Student: The target is the putative low molecular weight protein-tyrosine-phosphatase slr0328 from Synechocystis sp.

Target sequence: MKLLFVCLGNICRSPAAENIMNAQIDQAGLGAKIVCDSAGTSSYHVGDSPDRRMTESLKKRGYRVQGRARQFFPEDFAEFDLILAMDGDNYRNILAQDPAGQYHHKVKMICDYTEKFGDREVPDPYYGGQAGFEHVIDLLEDACGNLLTSLGKELVN

Starting minibinder: GERERFLKLIRYIEYLFEEFKKLVKEYGIESWNARRVWRNFKYYVKEVKKEYKDLKEKNPELKAKIEKQIALLSYV

Here is the predicted structure of the unmutated complex.
């Protein structure tokens, strides 16, 4: 099972989701069965490290933060089994890169997996200060945990 | 500018190649992590070759600086 987390710049939300999911996969002993990556709908930050503020927040919670931003590219549709958008703009941008609709069934909103929060999108933390980064992490921990539980049931059966 | 973004992509490609070598050593060449970094590297090598074709006529200094590096990418 190959998962791709996608936001705008691949420096805040989608790297956070990738790092959180990696930690949860490891804790569940599913590293041989589930892998993940992240990408951005924009090329603006290609080559940049994750946002310093997000990195600090993640590291304070014990997460390892690695890698650099890349853009989403059409070959990702074939490579990944599930593509997880952070917000509606990300979602629509991803679908637009598959005009024939062949891969649209792979694309979902990450907030479809939240249970502790009513959020329908992962908000951009830039404008929320430190509390915004903490909220994004809380939201993604919930959504990633529930997604992983769902995937674990499918892989066992 | 256009030139600065191009040089940033060159540095990013160099980063990706070093990351690939590290992951091959740590996890093996057929590992998921090594293969995904290699896919990313190949994508941006193609982008750099394409952009360089367009830029070298407008930027003689750029050609003089990096022609050798670009030529090495032809073997990828």
């Amino acid at each position: 099972m190959k998962l791709l987390f996608v936001c705008l710049g691949n420096i805040c939300r989608s790297p956070a989701a990738e790092n959180i999911m990696n930690a949860q996969i490891d804790q569940a002993g599913l590293g041989a069965k589930i892998v993940c990556d992240s990408a951005g709908t924009s090329s603006y930050h290609v080559g940049d490290s994750p946002d310093r503020r997000m990195t600090e927040s993640l590291k304070k919670r014990g997460y390892r933060v690695q890698g650099r931003a890349r853009q989403f590219f059409p070959e990702d549709f074939a490579e990944f089994d599930l593509i997880l958008a952070m917000d509606g703009d990300n979602y629509r941008n991803i679908l637009a890169q598959d005009p024939a609709g062949q891969y649209h069934h792979k694309v979902k909103m990450i907030c479809d997996y939240t249970e502790k929060f009513g959020d329908r999108e992962v908000p951009d933390p830039y404008y929320g200060g430190q509390a915004g980064f903490e909220h994004v992490i809380d939201l993604l921990e919930d959504a990633c945990g529930n997604l992983l539980t769902s995937l674990g049931k499918e892989l066992v059966n | 500018g256009e030139r600065e973004r191009f040089l940033k992509l060159i540095r990013y490609i160099e980063y990706l190649f070093e990351e690939f070598k590290k992951l091959v050593k740590e996890y093996g060449i057929e590992s998921w992590n090594a293969r995904r970094v290699w896919r990313n590297f190949k994508y941006y090598v193609k982008e750099v070759k394409k952009e360089y074709k367009d830029l070298k006529e407008k930027n003689p200094e750029l050609k003089a600086k990096i022609e050798k590096q670009i030529a090495l990418l032809s073997y990828v």

Tutor: All structures and binding effects here are computational predictions, with no experimental measurements behind them.

Student: The first design has K25R, at a binder position in helix 1 with no steady hold on the target. Is it a neutral change as far as binding goes?

Tutor: Yes, it is predicted to be neutral. R25 makes no lasting contact either, and exchanging one positive side chain for another probably matters little there. The starting design remains the baseline, the best so far, on which each new design is built.

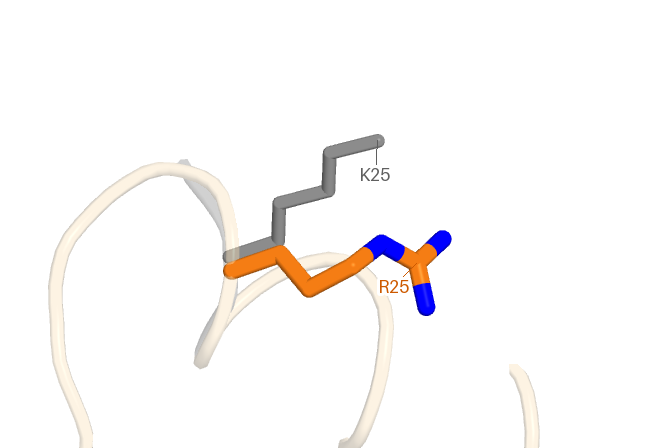
The binder's K25R, with the old side chain gray and the new one orange; target residues, blue in close-ups, are too distant to appear. Only one of the repeated predictions is pictured each time, with dashes for its possible hydrogen bonds; the description keeps to bonds found in a majority of the models.

Student: R11K/K22R/W38F/Y75F changes residues in all three helices, none in regular contact with the target. Does it disrupt the association?

Tutor: No, predicted association is about the same. R22 comes near the target's similarly charged R64, while binder R5 gains hydrogen bonds to the target backbone at S43 and V46. These effects may be small or may offset each other. The baseline stays.

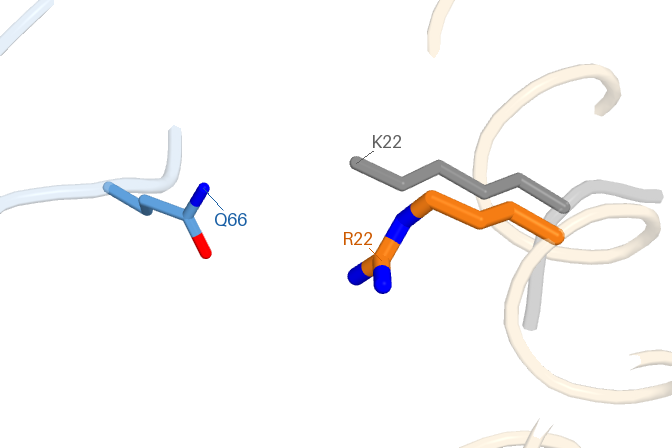
The binder's K22R with target residue Q66.

Student: In E30D/N40Y/V76L, only N40, in helix 2, starts out reaching the target, grazing its R70 and F73. Is this design better, worse or the same as the baseline for binding?

Tutor: About the same in the prediction, so it is not kept. Y40 lies against the target's D37, R70 and F73 and hydrogen-bonds to D37 and R70. However, binder Y12 loses its hydrogen bond to the backbone of target A69, which may cancel the benefit.

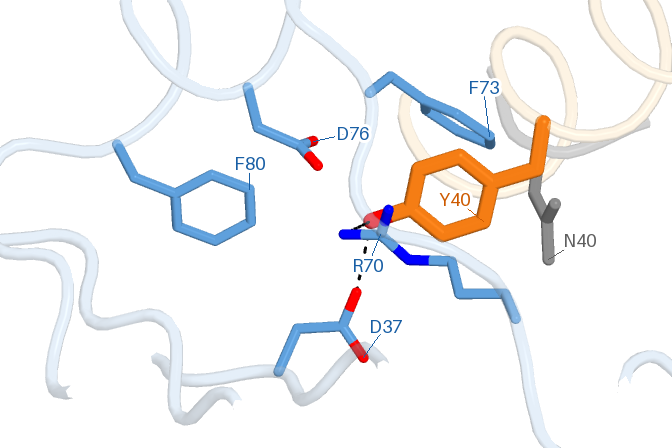
The binder's N40Y among target residues D37, R70, F73, D76 and F80.

Student: K8, in helix 1, forms a salt bridge with the target's D48. Would K8V leave the binder binding any differently from the baseline?

Tutor: Yes, it is predicted to bind far more weakly, and the binder can no longer be placed reliably on the target. Valine is short and uncharged, so it cannot pair with an aspartate. That salt bridge is probably an important anchor, and K8 stays.

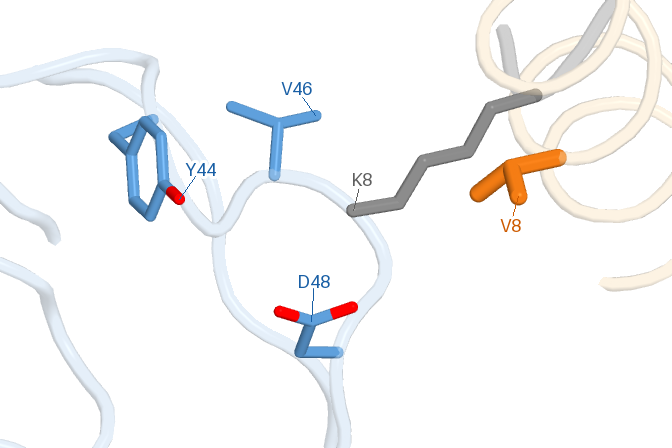
The binder's K8V with the target's Y44, V46 and D48.

Student: The binder's Y44, in helix 2, rests against target V46 and hydrogen-bonds to both the backbone and side chain of target Q71. Does Y44F strengthen or weaken the complex?

Tutor: It greatly weakens the modelled complex, leaving no trustworthy binding arrangement. Phenylalanine keeps the ring and lacks only the hydroxyl, which suggests that the hydrogen bonding through that group is crucial. Y44 is retained.

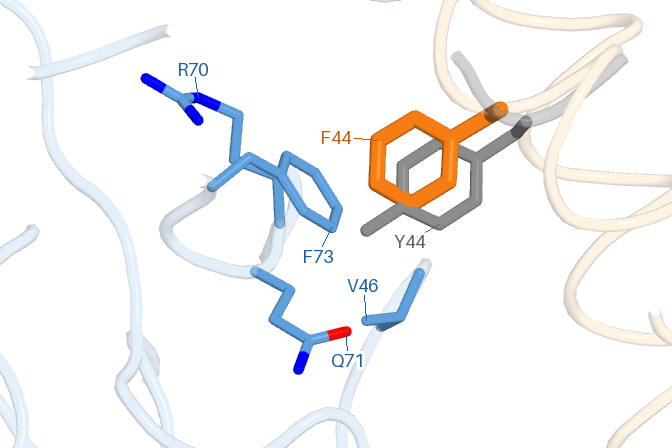
The binder's Y44F with target residues V46, R70, Q71 and F73.

Student: Its neighbor Y43 sits against the target's Q71 and F73. Before I put Y43W on the order sheet, does it hurt binding?

Tutor: No, it is actually predicted to help. W43 keeps that packing and adds a hydrogen bond to target E75. Binder W32 and R39 also gain hydrogen bonds to the target backbone, at C36 and E75 respectively. The larger ring with its NH donor may seat this helix better. This design becomes the baseline.

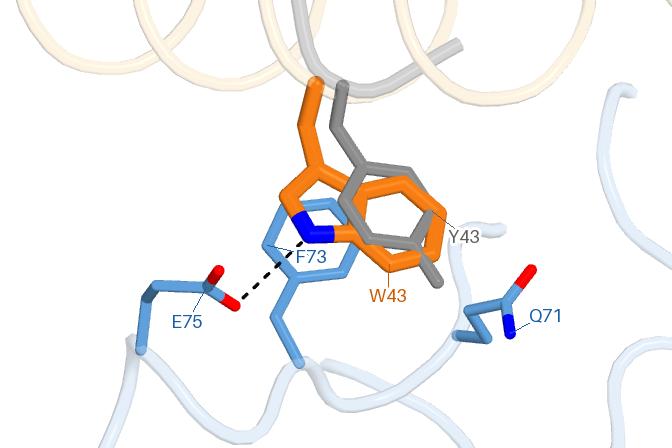
The binder's Y43W with target residues Q71, F73 and E75.

Student: Now consider Y27E/R35Y/N40Y. Y27, in helix 1, has no stable target contact. In helix 2, R35 lies near the target's positive K2, and N40 touches its F73. Is this combination neutral for binding?

Tutor: No, it is predicted to be slightly beneficial, and it becomes the baseline. Y35 packs against target E79 and hydrogen-bonds to it, and binder R39 gains a salt bridge to the same residue. Y40 covers the target's D37, R70 and F73, with a hydrogen bond to D37, while E27 stays unengaged. Less charge repulsion and broader packing plausibly help, but no single substitution can take the credit, and the earlier design containing N40Y shows no gain.

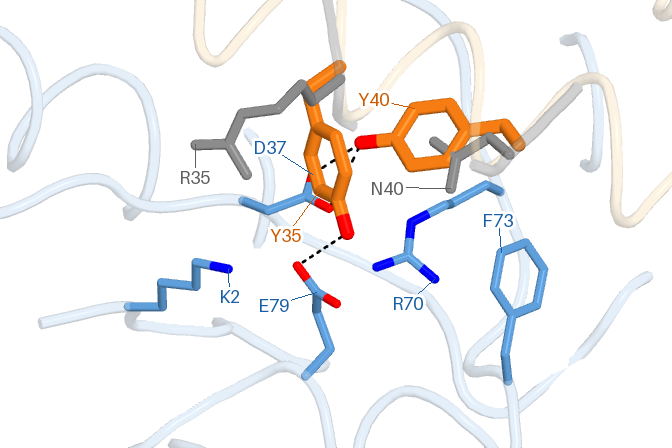
The binder's N40Y and R35Y with target residues K2, D37, R70, F73 and E79.

Student: W32, in helix 2, nestles against the target's K2, V35, C36 and F80. W32L/Y35I/Y40Q/W43F replaces it along with the rings that hydrogen-bond to target E79, D37 and E75. Does that disrupt the association?

Tutor: Yes, predicted association is severely disrupted, with no dependable placement of the binder. The smaller side chains probably give up too much packing and hydrogen bonding at once, though their separate effects are unknown. The baseline is unchanged.

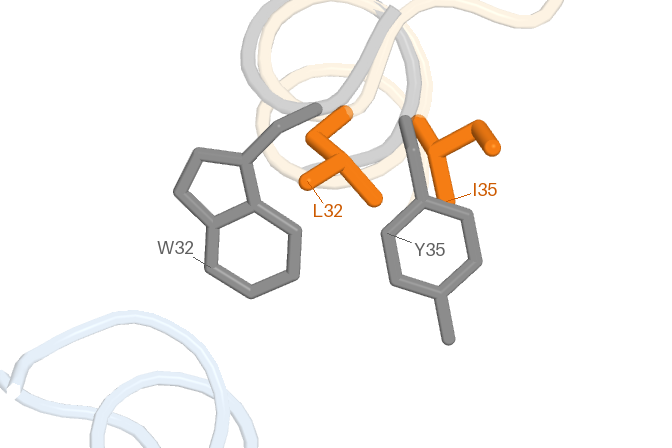
The binder's W32L and Y35I, with the old binder laid onto the new pose and no target residue near enough to draw.

Student: Y35R/W43Y/Y44R/L55F alters the rings facing target E79, E75, Q71, F73 and V46, plus L55, which lies off the interface in helix 2. Is it better, worse or the same for binding?

Tutor: Far worse, by prediction, so it is dropped. R35 has no steady partner, Y43 keeps only target F73, and R44 merely brushes target V46 and Q71. Given the result for Y44F, losing that tyrosine is a likely contributor, but this design does not isolate it.

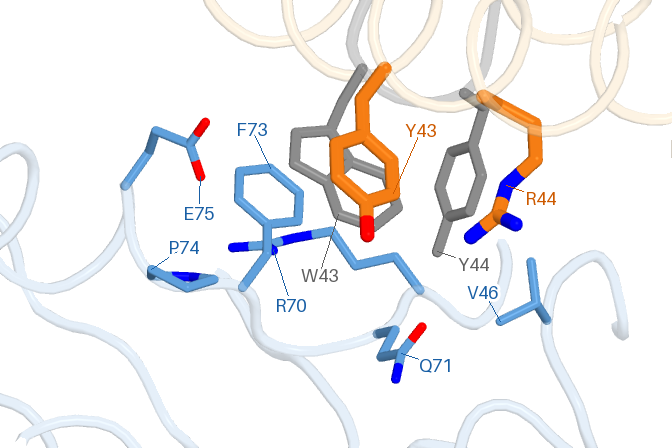
The binder's Y44R and W43Y with target residues V46, R70, Q71, F73, P74 and E75.

Student: R5K/V45A/E47A/K56I changes one residue in helix 1 and three in helix 2, none consistently touching the target. Would it bind any differently from the baseline?

Tutor: Yes, it is expected to bind more strongly, and all four substitutions enter the baseline. The new residues make no steady target contact either, so the contacts do not explain the gain. Alanine favors helices and might stabilize helix 2, but that is conjecture.

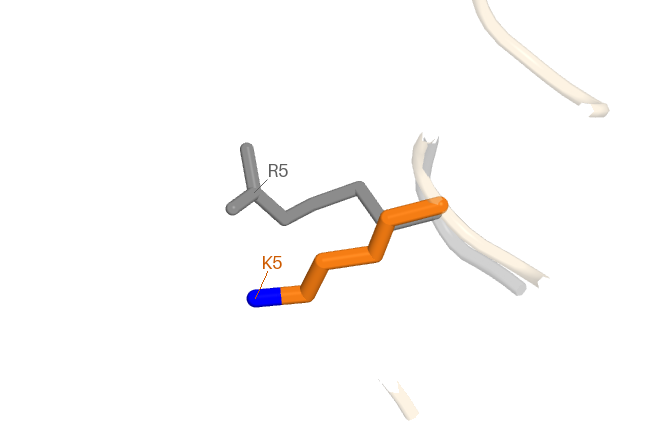
The binder's R5K, with no target residue close enough to show.

Student: In this baseline, binder Y44 lies against the target's V46, Q71 and F73 and still hydrogen-bonds to Q71. Does Y44Q strengthen or weaken the complex?

Tutor: It weakens the predicted complex. Q44 only skims those residues, and binder R36, Y40 and W43 each lose a packing contact. Glutamine can form hydrogen bonds, but it lacks tyrosine's reach and broad face. Together with Y44F, this suggests that the site needs both ring and hydroxyl. Y44 stays.

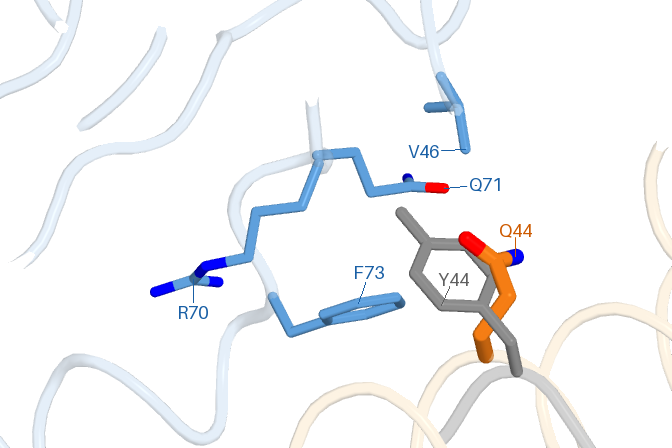
The binder's Y44Q with target residues V46, R70, Q71 and F73.

Student: W43Y puts tyrosine back where tryptophan rests on target Q71 and F73 and hydrogen-bonds to E75. Before I order it, does it hurt binding?

Tutor: No, it is computed to be essentially neutral. Y43 keeps the packing and hydrogen-bonds to target Q71 instead. Tryptophan's earlier advantage therefore seems to depend on the surrounding sequence, and the bond to E75 looks replaceable. The baseline keeps W43.

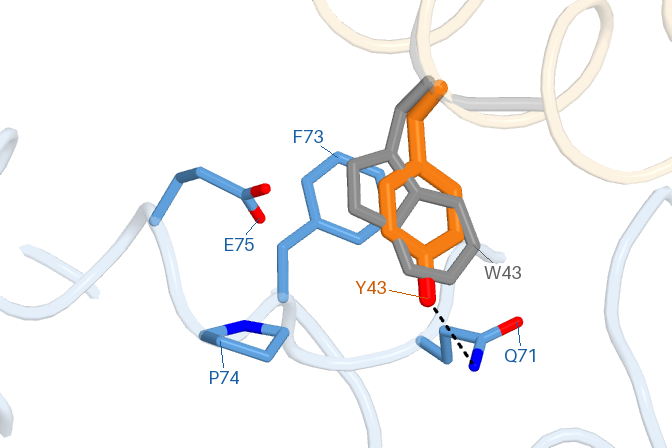
The binder's W43Y with target residues Q71, F73, P74 and E75.

Student: W32Y/Y35R/W43R changes the tryptophan bonded to the backbone of target C36, the tyrosine on target E79 and the tryptophan on target Q71 and F73. Is it neutral as far as binding goes?

Tutor: No, it is predicted to be highly detrimental and is not kept. Y32 still meets the target's K2 and V35 but loses C36 and F80, and R35 finds no lasting contact. R43 keeps target F73 and forms a salt bridge with E75. That charge pair apparently cannot make up for the combined loss of packing and hydrogen bonds.

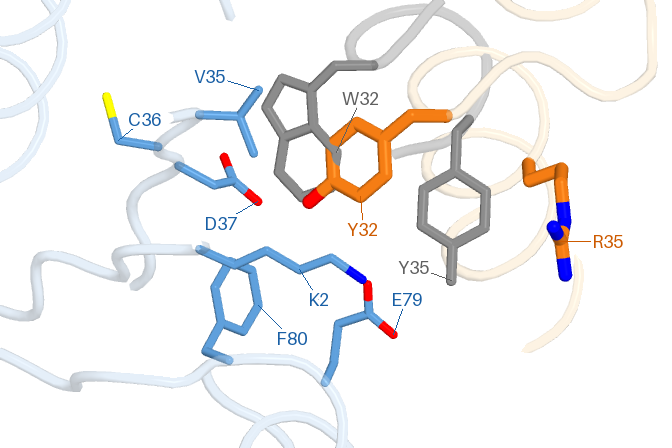
The binder's W32Y and Y35R with target residues K2, V35, C36, D37, E79 and F80.

Student: Y15, in helix 1, leans on the target's R68. Does Y15Q disrupt the association?

Tutor: No, modelled association is largely unaffected. Q15 hydrogen-bonds to R68, and binder Y12 now packs against that arginine too, which probably compensates for the missing ring. The baseline keeps Y15.

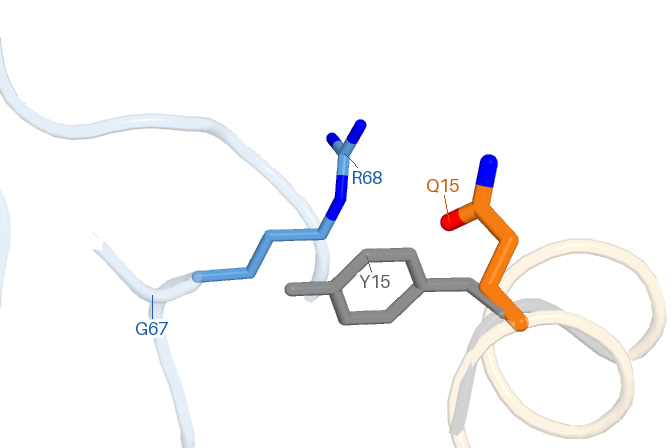
The binder's Y15Q with target residues G67 and R68.

Student: D54, in helix 2, has no regular partner on the target. Can you tell me whether D54P is better, worse or the same for binding?

Tutor: About the same, according to the prediction, and the baseline stands. P54 is also off the interface. Proline often disrupts helices, but this position may be far enough from the binding residues for any distortion to matter little.

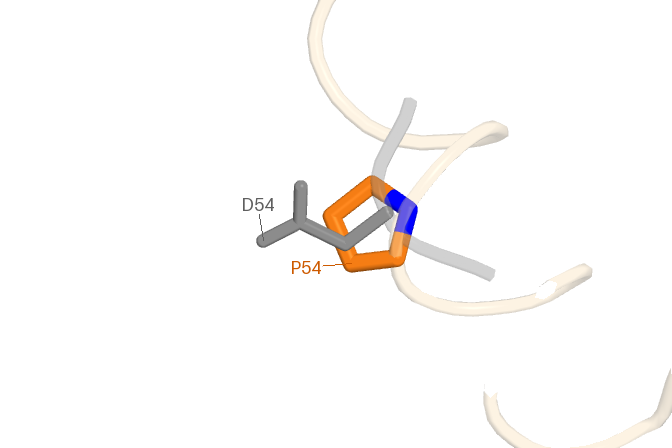
The binder's D54P, with no target residue near enough to appear.

Student: K8A/Y12L/Y35K/R36H spans both contacting helices. K8 pairs with target D48, and Y12 lies on target V46 and G47 while bonding to the A69 backbone. Y35 holds target E79, and R36 forms salt bridges with target E18 and D37. Would this design bind any differently?

Tutor: Yes, far more weakly in the prediction, with no credible bound arrangement from which to read contacts. Losing K8 might be enough, judging by K8V, but the other substitutions could contribute too. None is carried forward.

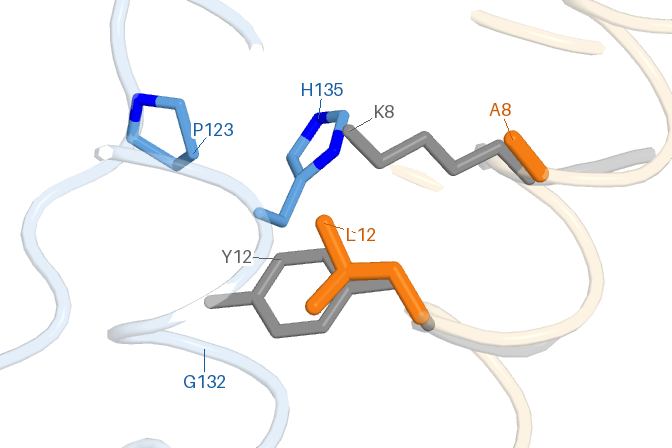
The binder's Y12L and K8A, with the old binder laid onto the new pose, near target residues P123, G132 and H135.

Student: Binder Y40 spreads over the target's D37, R70 and F73 and hydrogen-bonds to D37. Does Y40E strengthen or weaken the complex?

Tutor: It weakens the computed complex, so Y40 stays. E40 still touches R70 and F73 but loses D37, and binder Y12 loses its bond to target A69. Glutamate might seem suited to R70, yet no salt bridge appears, and the negative D37 probably repels it.

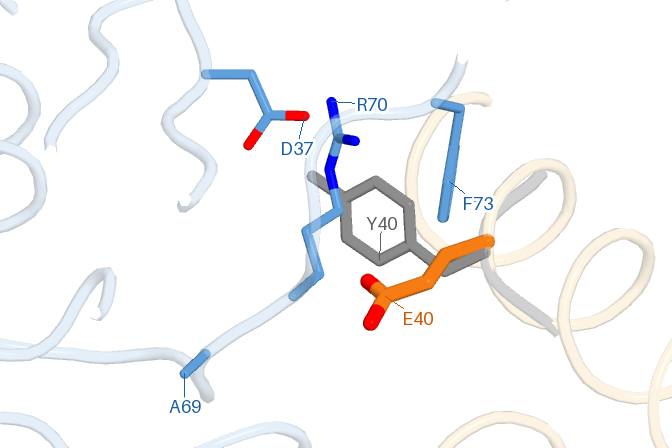
The binder's Y40E with target residues D37, A69, R70 and F73.

Student: Which design is best overall?

Tutor: The one carrying R5K/Y27E/R35Y/N40Y/Y43W/V45A/E47A/K56I. It is predicted to bind far better than the start, with a confidently modelled interface.

Final sequence: GEREKFLKLIRYIEYLFEEFKKLVKEEGIESWNAYRVWRYFKWYAKAVKKEYKDLIEKNPELKAKIEKQIALLSYV

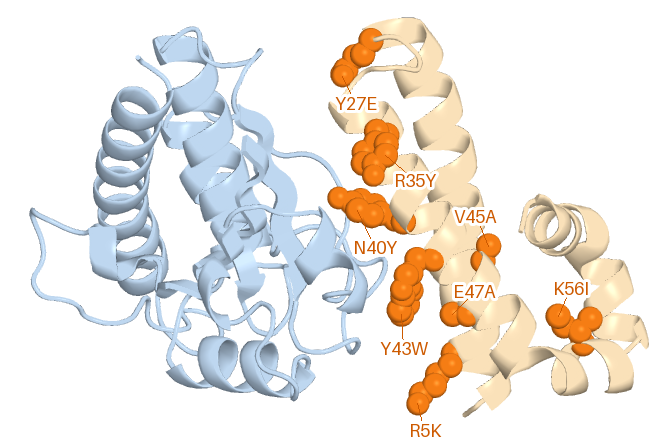
The whole final complex, with the target pale blue, the binder pale orange and the side chains that differ from the start as orange spheres.

Student: So what does this target want from a binder?

Tutor: The predictions favor an aromatic face on helix 2, supported by positive side chains that reach the target's acidic residues. The clearest preferences are for lysine at binder position 8, paired with target D48, and tyrosine at 44, offering both ring and hydroxyl at target Q71. Position 43 takes tryptophan or tyrosine against target F73, while tyrosines at 35 and 40 suit target E79 and D37.

The favored design also keeps W32 against the target's V35, C36 and F80, Y12 on its V46 and G47, and R36 paired with its E18 and D37, although these binder residues are only ever changed in groups. Binder R39 bridges to target D76 and E79 but is never varied. Position 15 accepts tyrosine or glutamine beside target R68, and positions off the interface are tolerant and can even bring gains.

For predicted binding, avoid replacing K8 with a short uncharged residue, removing either the ring or the hydroxyl of binder Y44, putting a negative charge at position 40, or replacing several interface aromatics at once.